# Swaps in a nanobody against a Bradyrhizobium phosphohydrolase

The target is a phosphohydrolase from Bradyrhizobium retamae.

Target sequence: MYDGRMVDVLNLQPEDVRPHNFIHSICNLNRYTGHLPFPISVGLHSLRMAERVPPHLRQAALIHDWSEACFNDIASPIKATLGNYKKHEKAAGRVIFDAMHVPYELLAEIKQYDVKIRQDERIATWGYENWKSDKWTHDGDAQPIGITFVEQHWRDVRAEYTDYFVRYFPEQDLITWRT

Starting nanobody, numbered sequentially along the chain: QVQLQESGGGLVMTGGSLRLSCAVSGRTDDIYYVAWFRQAPGKEREFVSGMRWDTGFTYSADSVKDRFTISRDKTKNTVYLQMNSLKPEDTAVYYCAAIAEGQRFRLTRPESYNYWGQGTQVTVSS

Modelled complex:
Amino acid sequence: MYDGRMVDVLNLQPEDVRPHNFIHSICNLNRYTGHLPFPISVGLHSLRMAERVPPHLRQAALIHDWSEACFNDIASPIKATLGNYKKHEKAAGRVIFDAMHVPYELLAEIKQYDVKIRQDERIATWGYENWKSDKWTHDGDAQPIGITFVEQHWRDVRAEYTDYFVRYFPEQDLITWRT
Amino acid sequence: QVQLQESGGGLVMTGGSLRLSCAVSGRTDDIYYVAWFRQAPGKEREFVSGMRWDTGFTYSADSVKDRFTISRDKTKNTVYLQMNSLKPEDTAVYYCAAIAEGQRFRLTRPESYNYWGQGTQVTVSS
């Protein structure tokens, strides 16, 4: 982890859920296995989702992909073929949500926004005319939300994410980032 | 060292407004957050509103978020708390406080704050 702790990701404990480790990791973890014309991190994705979901979903949106700090960002078609992977990721996700005091059941409501935002990401990177290519998605008729993604330095994404995290998790421990 | 000095407290009628000032001096590059706390007689200090020093990002307690606004004048190193629609329950000593860089913190917890002003009294009369 970023703070130098050794963590068993297959047996995640509540005390392993330290926000600075997850925030740093997801802001350095690029979506689509790094194939985008410019990087969109898991952190940037989650941050922009949290800005667009209803108020009761904002906490869940912000942390919905924190398990990827443990298990990486794996494309949905590939993940579906990995039997135990999804089970382990889900188990870690429950530990994370419980430690953050966010109902795990909210993930089901998040999924619809996740699918829509993938369209916004494709538009920002491959252009509006190319985002509907059937070769790139199994998302059906999902329409974009209207989020504009632009290239941002990961330190700026981490700073912005951290500011929103303080707003929605004011009772959680953080660290000051090094300058 | 960082020094904080509050001013602008006083007596005001219910529904009135006040603007508190916090003059920030010393090693201002050491500051991560500045916040206002208040303490009513017989109660613990409670978080009112805070600002990220370098970005200007703000967060306010639910009880005041529609009435109080934190702001900063970078040219004067002064933090303000604009208090509108004041109520008798807003009567308290108001403190300016700061979190230094290089530590763990919780924004709403007084124990996370390294530097404190002396406080300014706000009294809201019926």

All structures here are computer models, and the binding outcomes were predicted from them rather than measured.

## Q103→H

The first mutant carried Q103→H in the nanobody's CDR3 loop. Q103 had hydrogen-bonded to the target's T176 through its backbone.

The swap was predicted to be harmful, and the starting design remained the running best. The mutant could not be placed reliably on the target. Histidine offers the same backbone groups as glutamine, so the contacts did not explain the loss.

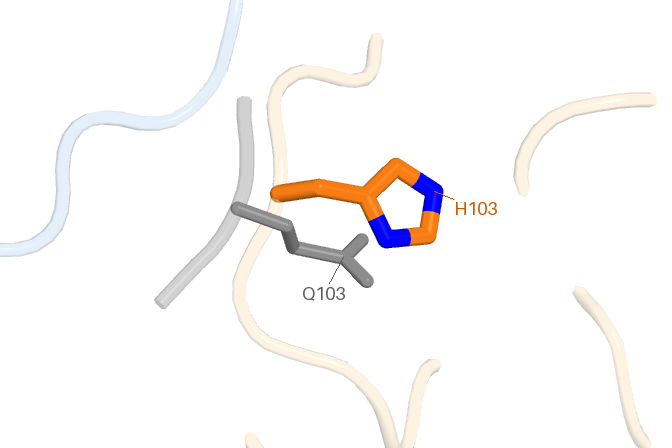
Q103→H, with no target residue near enough to draw; close-ups show old side chains in gray, new ones in orange and target residues in blue. Each close-up shows one of several predicted models, with close polar atoms joined by dashes; some don't hold up in repeat predictions, and the text doesn't count them.

## F105→Y + R106→W

In CDR3, F105 had packed against the target's L174, I175 and T176, with a backbone hydrogen bond to L174. R106 had rested on the target's E171, hydrogen-bonded to its backbone and formed a salt bridge with D173.

The pair ranked lower and was dropped, with no dependable binding position emerging. Tyrosine may have pushed a hydroxyl into a largely nonpolar contact, or tryptophan may have suited the acidic patch poorly. Neither swap could be blamed individually.

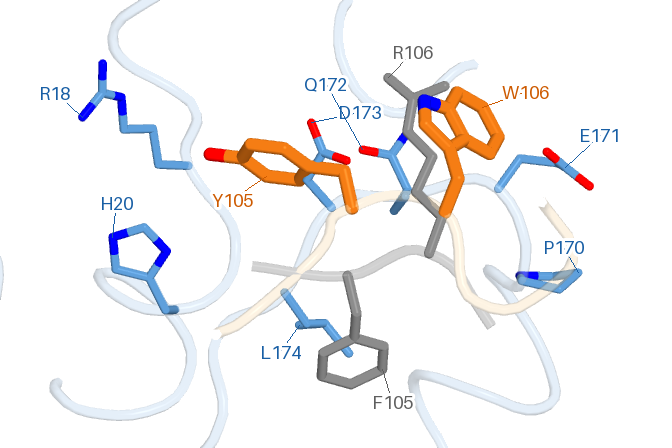
F105→Y + R106→W, laid onto the earlier design's pose, near target residues P170 to L174, R18 and H20.

## R104→D

R104, also in CDR3, had lain against the target's D173 and formed a salt bridge with it.

By the model, the aspartate mutant was less likely to bind, and it was not kept. Its position on the target was uncertain. Reversing the charge probably replaced attraction to D173 with repulsion.

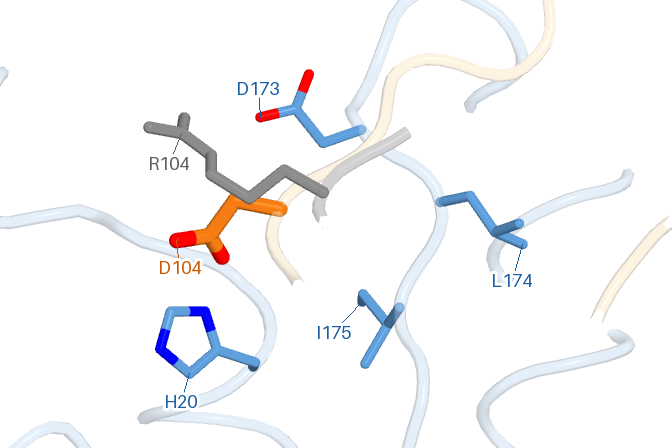
R104→D beside the target's H20, D173, L174 and I175.

## Y59→L + E101→R

Y59 in CDR2 had packed against the target's R167 and P170, while E101 in CDR3 had only grazed the target's T176.

Together the swaps brought a predicted gain, and this mutant became the running best. L59 still packed on R167 but no longer on P170, and R101 brushed T176 and W177. The nanobody's F57 also lost its contact with the target's Y164. These contacts gave no clear reason for the gain. Replacing an acid with a base may have suited this acidic region of the target, but neither swap was tested alone.

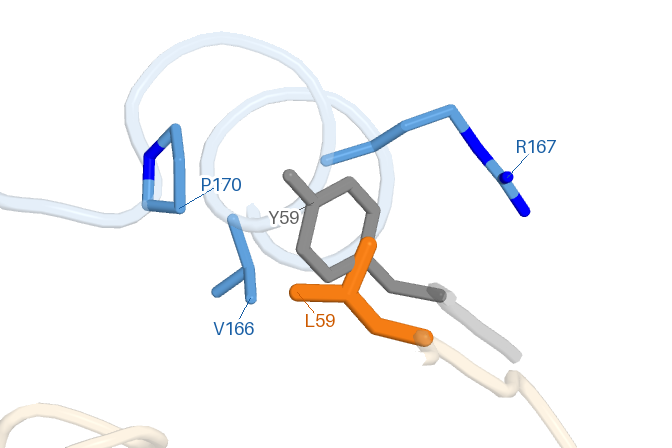
Y59→L beside the target's V166, R167 and P170.

## A100→M

A100 in CDR3 had made only glancing contact with the target's T176.

Methionine was predicted to be harmless but no improvement, so alanine stayed. M100 likewise only skimmed T176, suggesting that the longer side chain found nothing useful to pack against. The nanobody's R104 also came near the like-charged R18 of the target, with no evident net cost.

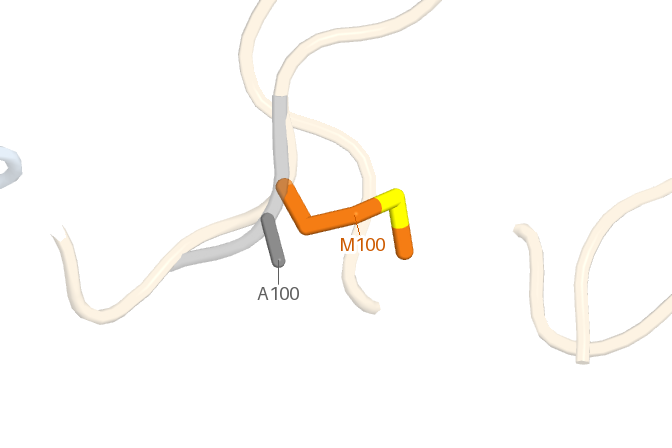
A100→M, with no target residue close enough to be drawn.

## R106→N

In the running best, R106 of CDR3 had formed salt bridges with the target's E171 and D173, besides packing on E171 and hydrogen-bonding to its backbone.

The asparagine mutant ranked about level and was not adopted. N106 hydrogen-bonded to the target backbone at P170, E171 and Q172, while the nanobody's R109 picked up a salt bridge with D173. These contacts plausibly made up for the lost ones, so a positive charge at 106 appeared dispensable.

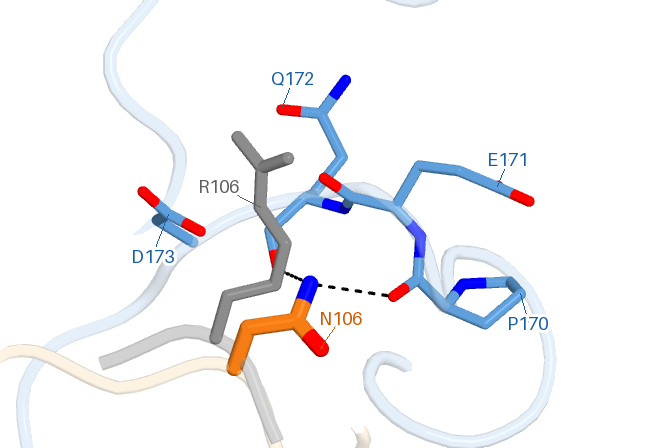
R106→N beside the target's P170, E171, Q172 and D173.

## R106→Y

The same arginine, with its salt bridges to the target's E171 and D173, was next swapped for tyrosine.

This mutant was inferior by the score, had no trustworthy docked arrangement and was discarded. Since neutral asparagine had been tolerated, losing the charge was unlikely to be the whole cause. A rigid ring may have been unable to make either arginine's salt bridges or asparagine's close bonds to the backbone, which would also fit the earlier mutant containing tryptophan.

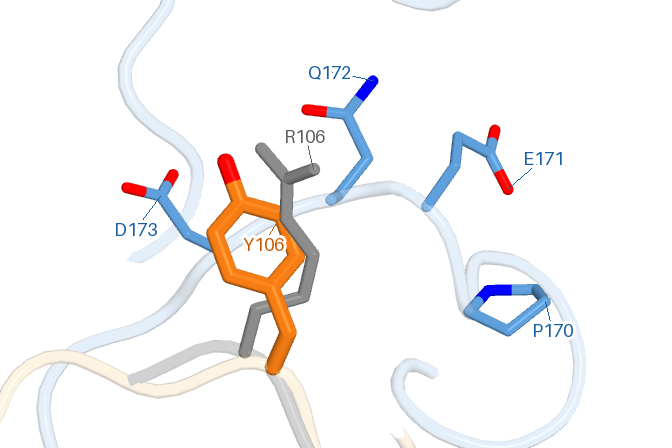
R106→Y beside target residues P170 to D173.

## L59→F

L59, the CDR2 leucine introduced earlier, had packed only against the target's R167.

Phenylalanine produced a large predicted gain and joined the running best. F59 packed against D163, V166 and R167 on the target's helix. Elsewhere, the nanobody's Y32 gained packing on the target's W177, Y33 on T176 and R52 on D163, although T55 lost its hydrogen bond to D163.

The broad ring probably covered the helix better than leucine and helped neighboring residues settle. The original tyrosine had contacted P170 rather than D163 and V166, so its hydroxyl may have favored a different placement, though the two rings were never compared directly.

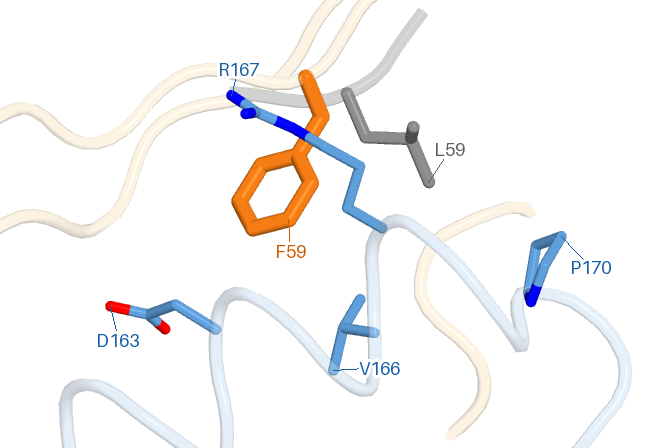
L59→F beside the target's D163, V166, R167 and P170.

## Y32→R

Y32 in CDR1 had packed against the target's T176 and W177.

Arginine was predicted to be very harmful, and tyrosine was retained. R32 still packed on T176 and hydrogen-bonded to the backbone of W177 and R178, but the packing on W177 was gone. The nanobody's R101 lost its own hydrogen bond to the W177 backbone, while T55 regained its bond to D163.

The new bonds apparently could not replace the ring's packing. Another positive charge near the nanobody's R101 and the target's R178 may have added to the cost.

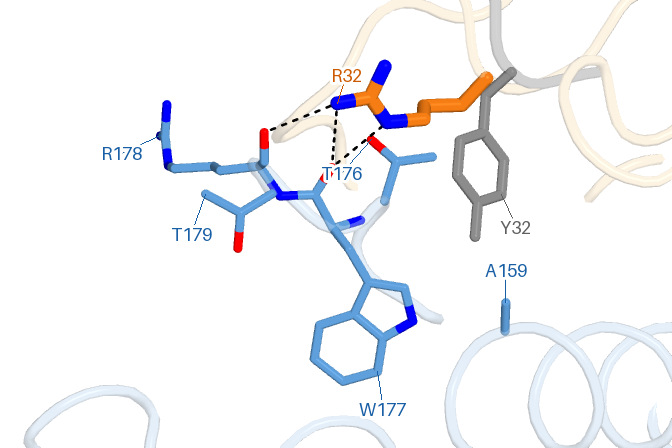
Y32→R beside the target's A159 and T176 to T179.

## Y33→R

Y33, the next residue in CDR1, had hydrogen-bonded to the target's D163 and packed against T176, linking the helix to the strand.

The mutant ranked much lower and was set aside, with no convincing complex to inspect. Arginine could in principle pair with D163, but its flexible chain probably could not reproduce a ring that packed on one residue while presenting a hydroxyl to another.

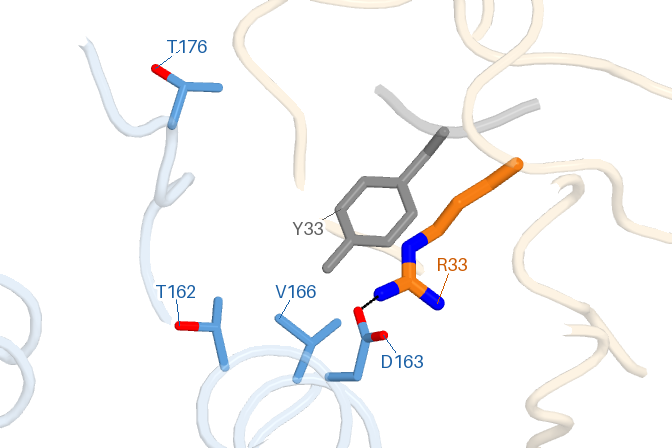
Y33→R beside the target's T162, D163, V166 and T176.

## F57→R

F57 in CDR2 lay across the target's helix, packing in the running best against D163, Y164 and R167.

By the model, the arginine mutant was far less likely to bind, so phenylalanine stayed. No well-defined binding position was found. The swap removed a flat nonpolar surface and put a positive charge near R167, and either could have cost more than the nearby D163 offered in return.

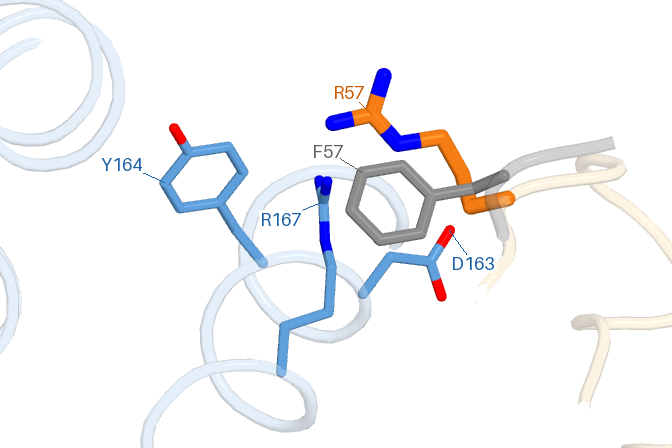
F57→R beside the target's D163, Y164 and R167.

## D54→E + F57→R

This mutant combined two CDR2 swaps. D54 had made no lasting contact with the target, whereas F57 had packed against the target's D163, Y164 and R167.

The result was a large predicted loss, and neither swap was carried forward from it. Placement on the target was again unreliable. F57→R had done similar harm alone and was the likely cause, with the longer acid at 54 providing no rescue.

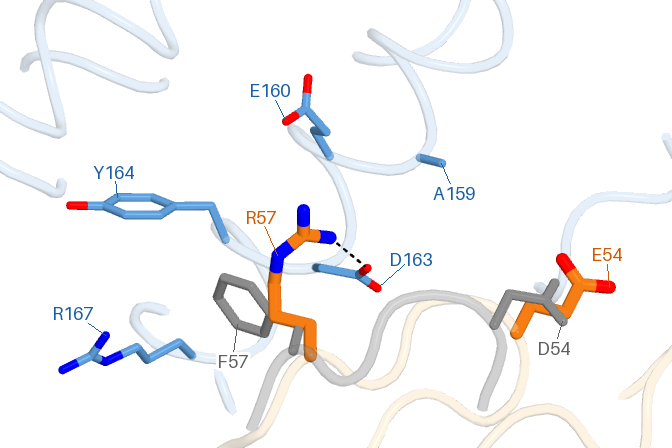
D54→E + F57→R near the target's A159, E160, D163, Y164 and R167.

## R52→N + D54→E

R52 in CDR2 had packed against the target's D163 and formed a salt bridge with it. D54 had no consistent partner on the target.

The combination was predicted to be helpful and became the running best. N52 hydrogen-bonded to D163 and kept the packing, the nanobody's T55 recovered its hydrogen bond to D163, and E54 remained without a steady contact.

A compact amide may have left more room than arginine for other donors around D163. The contacts pointed toward position 52, but without either single mutant the gain could only be assigned to the pair.

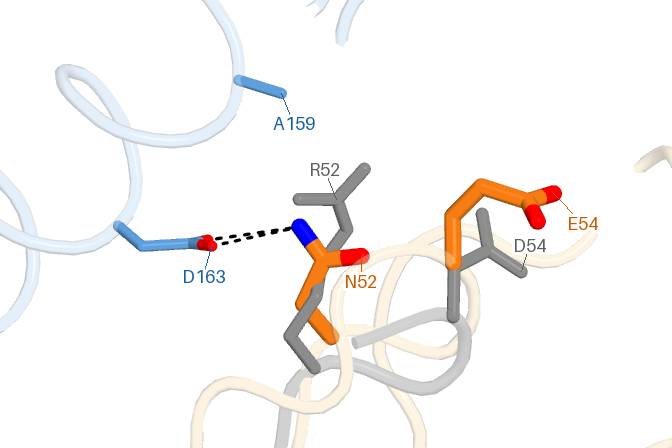
R52→N + D54→E near the target's A159 and D163.

## F57→L + R106→K

F57 in CDR2 had packed on the target's D163, Y164 and R167. R106 in CDR3 had packed on and formed salt bridges with the target's E171 and D173, and had hydrogen-bonded to the E171 backbone.

Although both swaps were chemically conservative, the mutant was far inferior by the score and was dropped. It could not be docked with any certainty. Leucine lacks phenylalanine's flat face, and lysine keeps arginine's charge but not its planar array of donors. The earlier sensitivity of position 57 made leucine a plausible cause, but lysine could not be cleared.

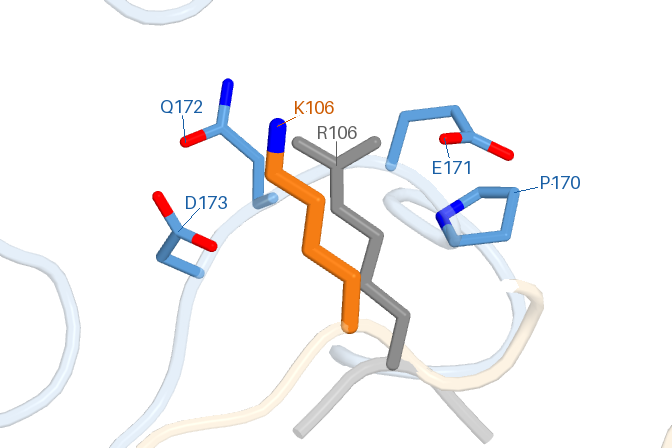
R106→K beside target residues P170 to D173.

## N52→E + G102→A

N52 in CDR2 had packed against the target's D163 and hydrogen-bonded to it. G102 in CDR3 had used its backbone to hydrogen-bond with the target's T176.

The pair ranked far lower, gave no credible binding position and left the running best unchanged. Glutamate probably repelled D163, which both arginine and asparagine could engage. Alanine's methyl group may also have crowded the close backbone pairing or disfavored a conformation open to glycine. The two effects could not be separated.

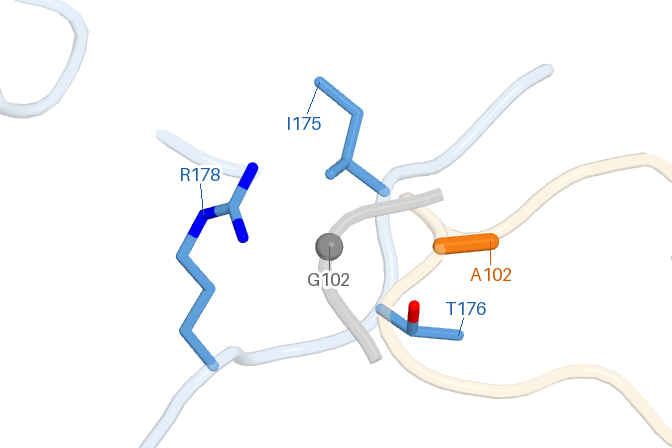
G102→A, laid onto the earlier design's pose, beside the target's I175, T176 and R178.

## The final design

The best design overall carried R52→N + D54→E + Y59→F + E101→R. It ranked far higher than the starting nanobody, and its interface was modeled with confidence.

Final sequence: QVQLQESGGGLVMTGGSLRLSCAVSGRTDDIYYVAWFRQAPGKEREFVSGMNWETGFTFSADSVKDRFTISRDKTKNTVYLQMNSLKPEDTAVYYCAAIARGQRFRLTRPESYNYWGQGTQVTVSS

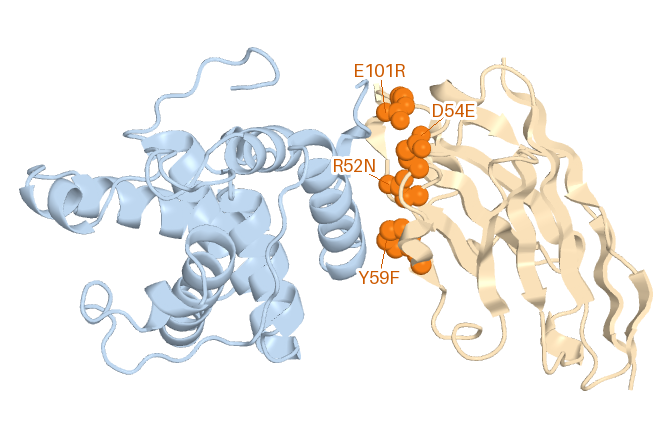
The final complex, with the target in pale blue, the nanobody in pale orange and side chains that differ from the start as orange spheres.

## What this target wants from a binder

On the target's helix, from D163 to R167, the predictions favored aromatic cover. Phenylalanine suited nanobody positions 57 and 59, and at 59 it ranked far above leucine. T58 added a backbone hydrogen bond to R167, and L107 packed on V166. The target's D163 drew hydrogen bonds from the neutral donors Y33, N52 and T55, with no apparent need for a salt bridge.

Along the target's strand, the favored designs paired backbone with backbone: G102 and Q103 with T176, and F105 with L174. F105 also packed across V166 and L174 to T176, while Y32 and Y33 set their rings against T176. R101, introduced only as part of a pair, ended up bonding to the target's W177 backbone and packing on R178.

Near the target's E171 and D173, position 106 accepted either arginine for salt bridges or asparagine for hydrogen bonds to the backbone. Extra bulk at 100 brought no predicted benefit.

The predictions argued most strongly against arginine in place of the rings at 32, 33 and 57. They also disfavored histidine at 103, aspartate at 104 and tyrosine at 106. Tyrosine at 105, tryptophan or lysine at 106, leucine at 57, glutamate at 52 and alanine at 102 appeared only in lower-ranking pairs, so each remained suspect without being individually implicated.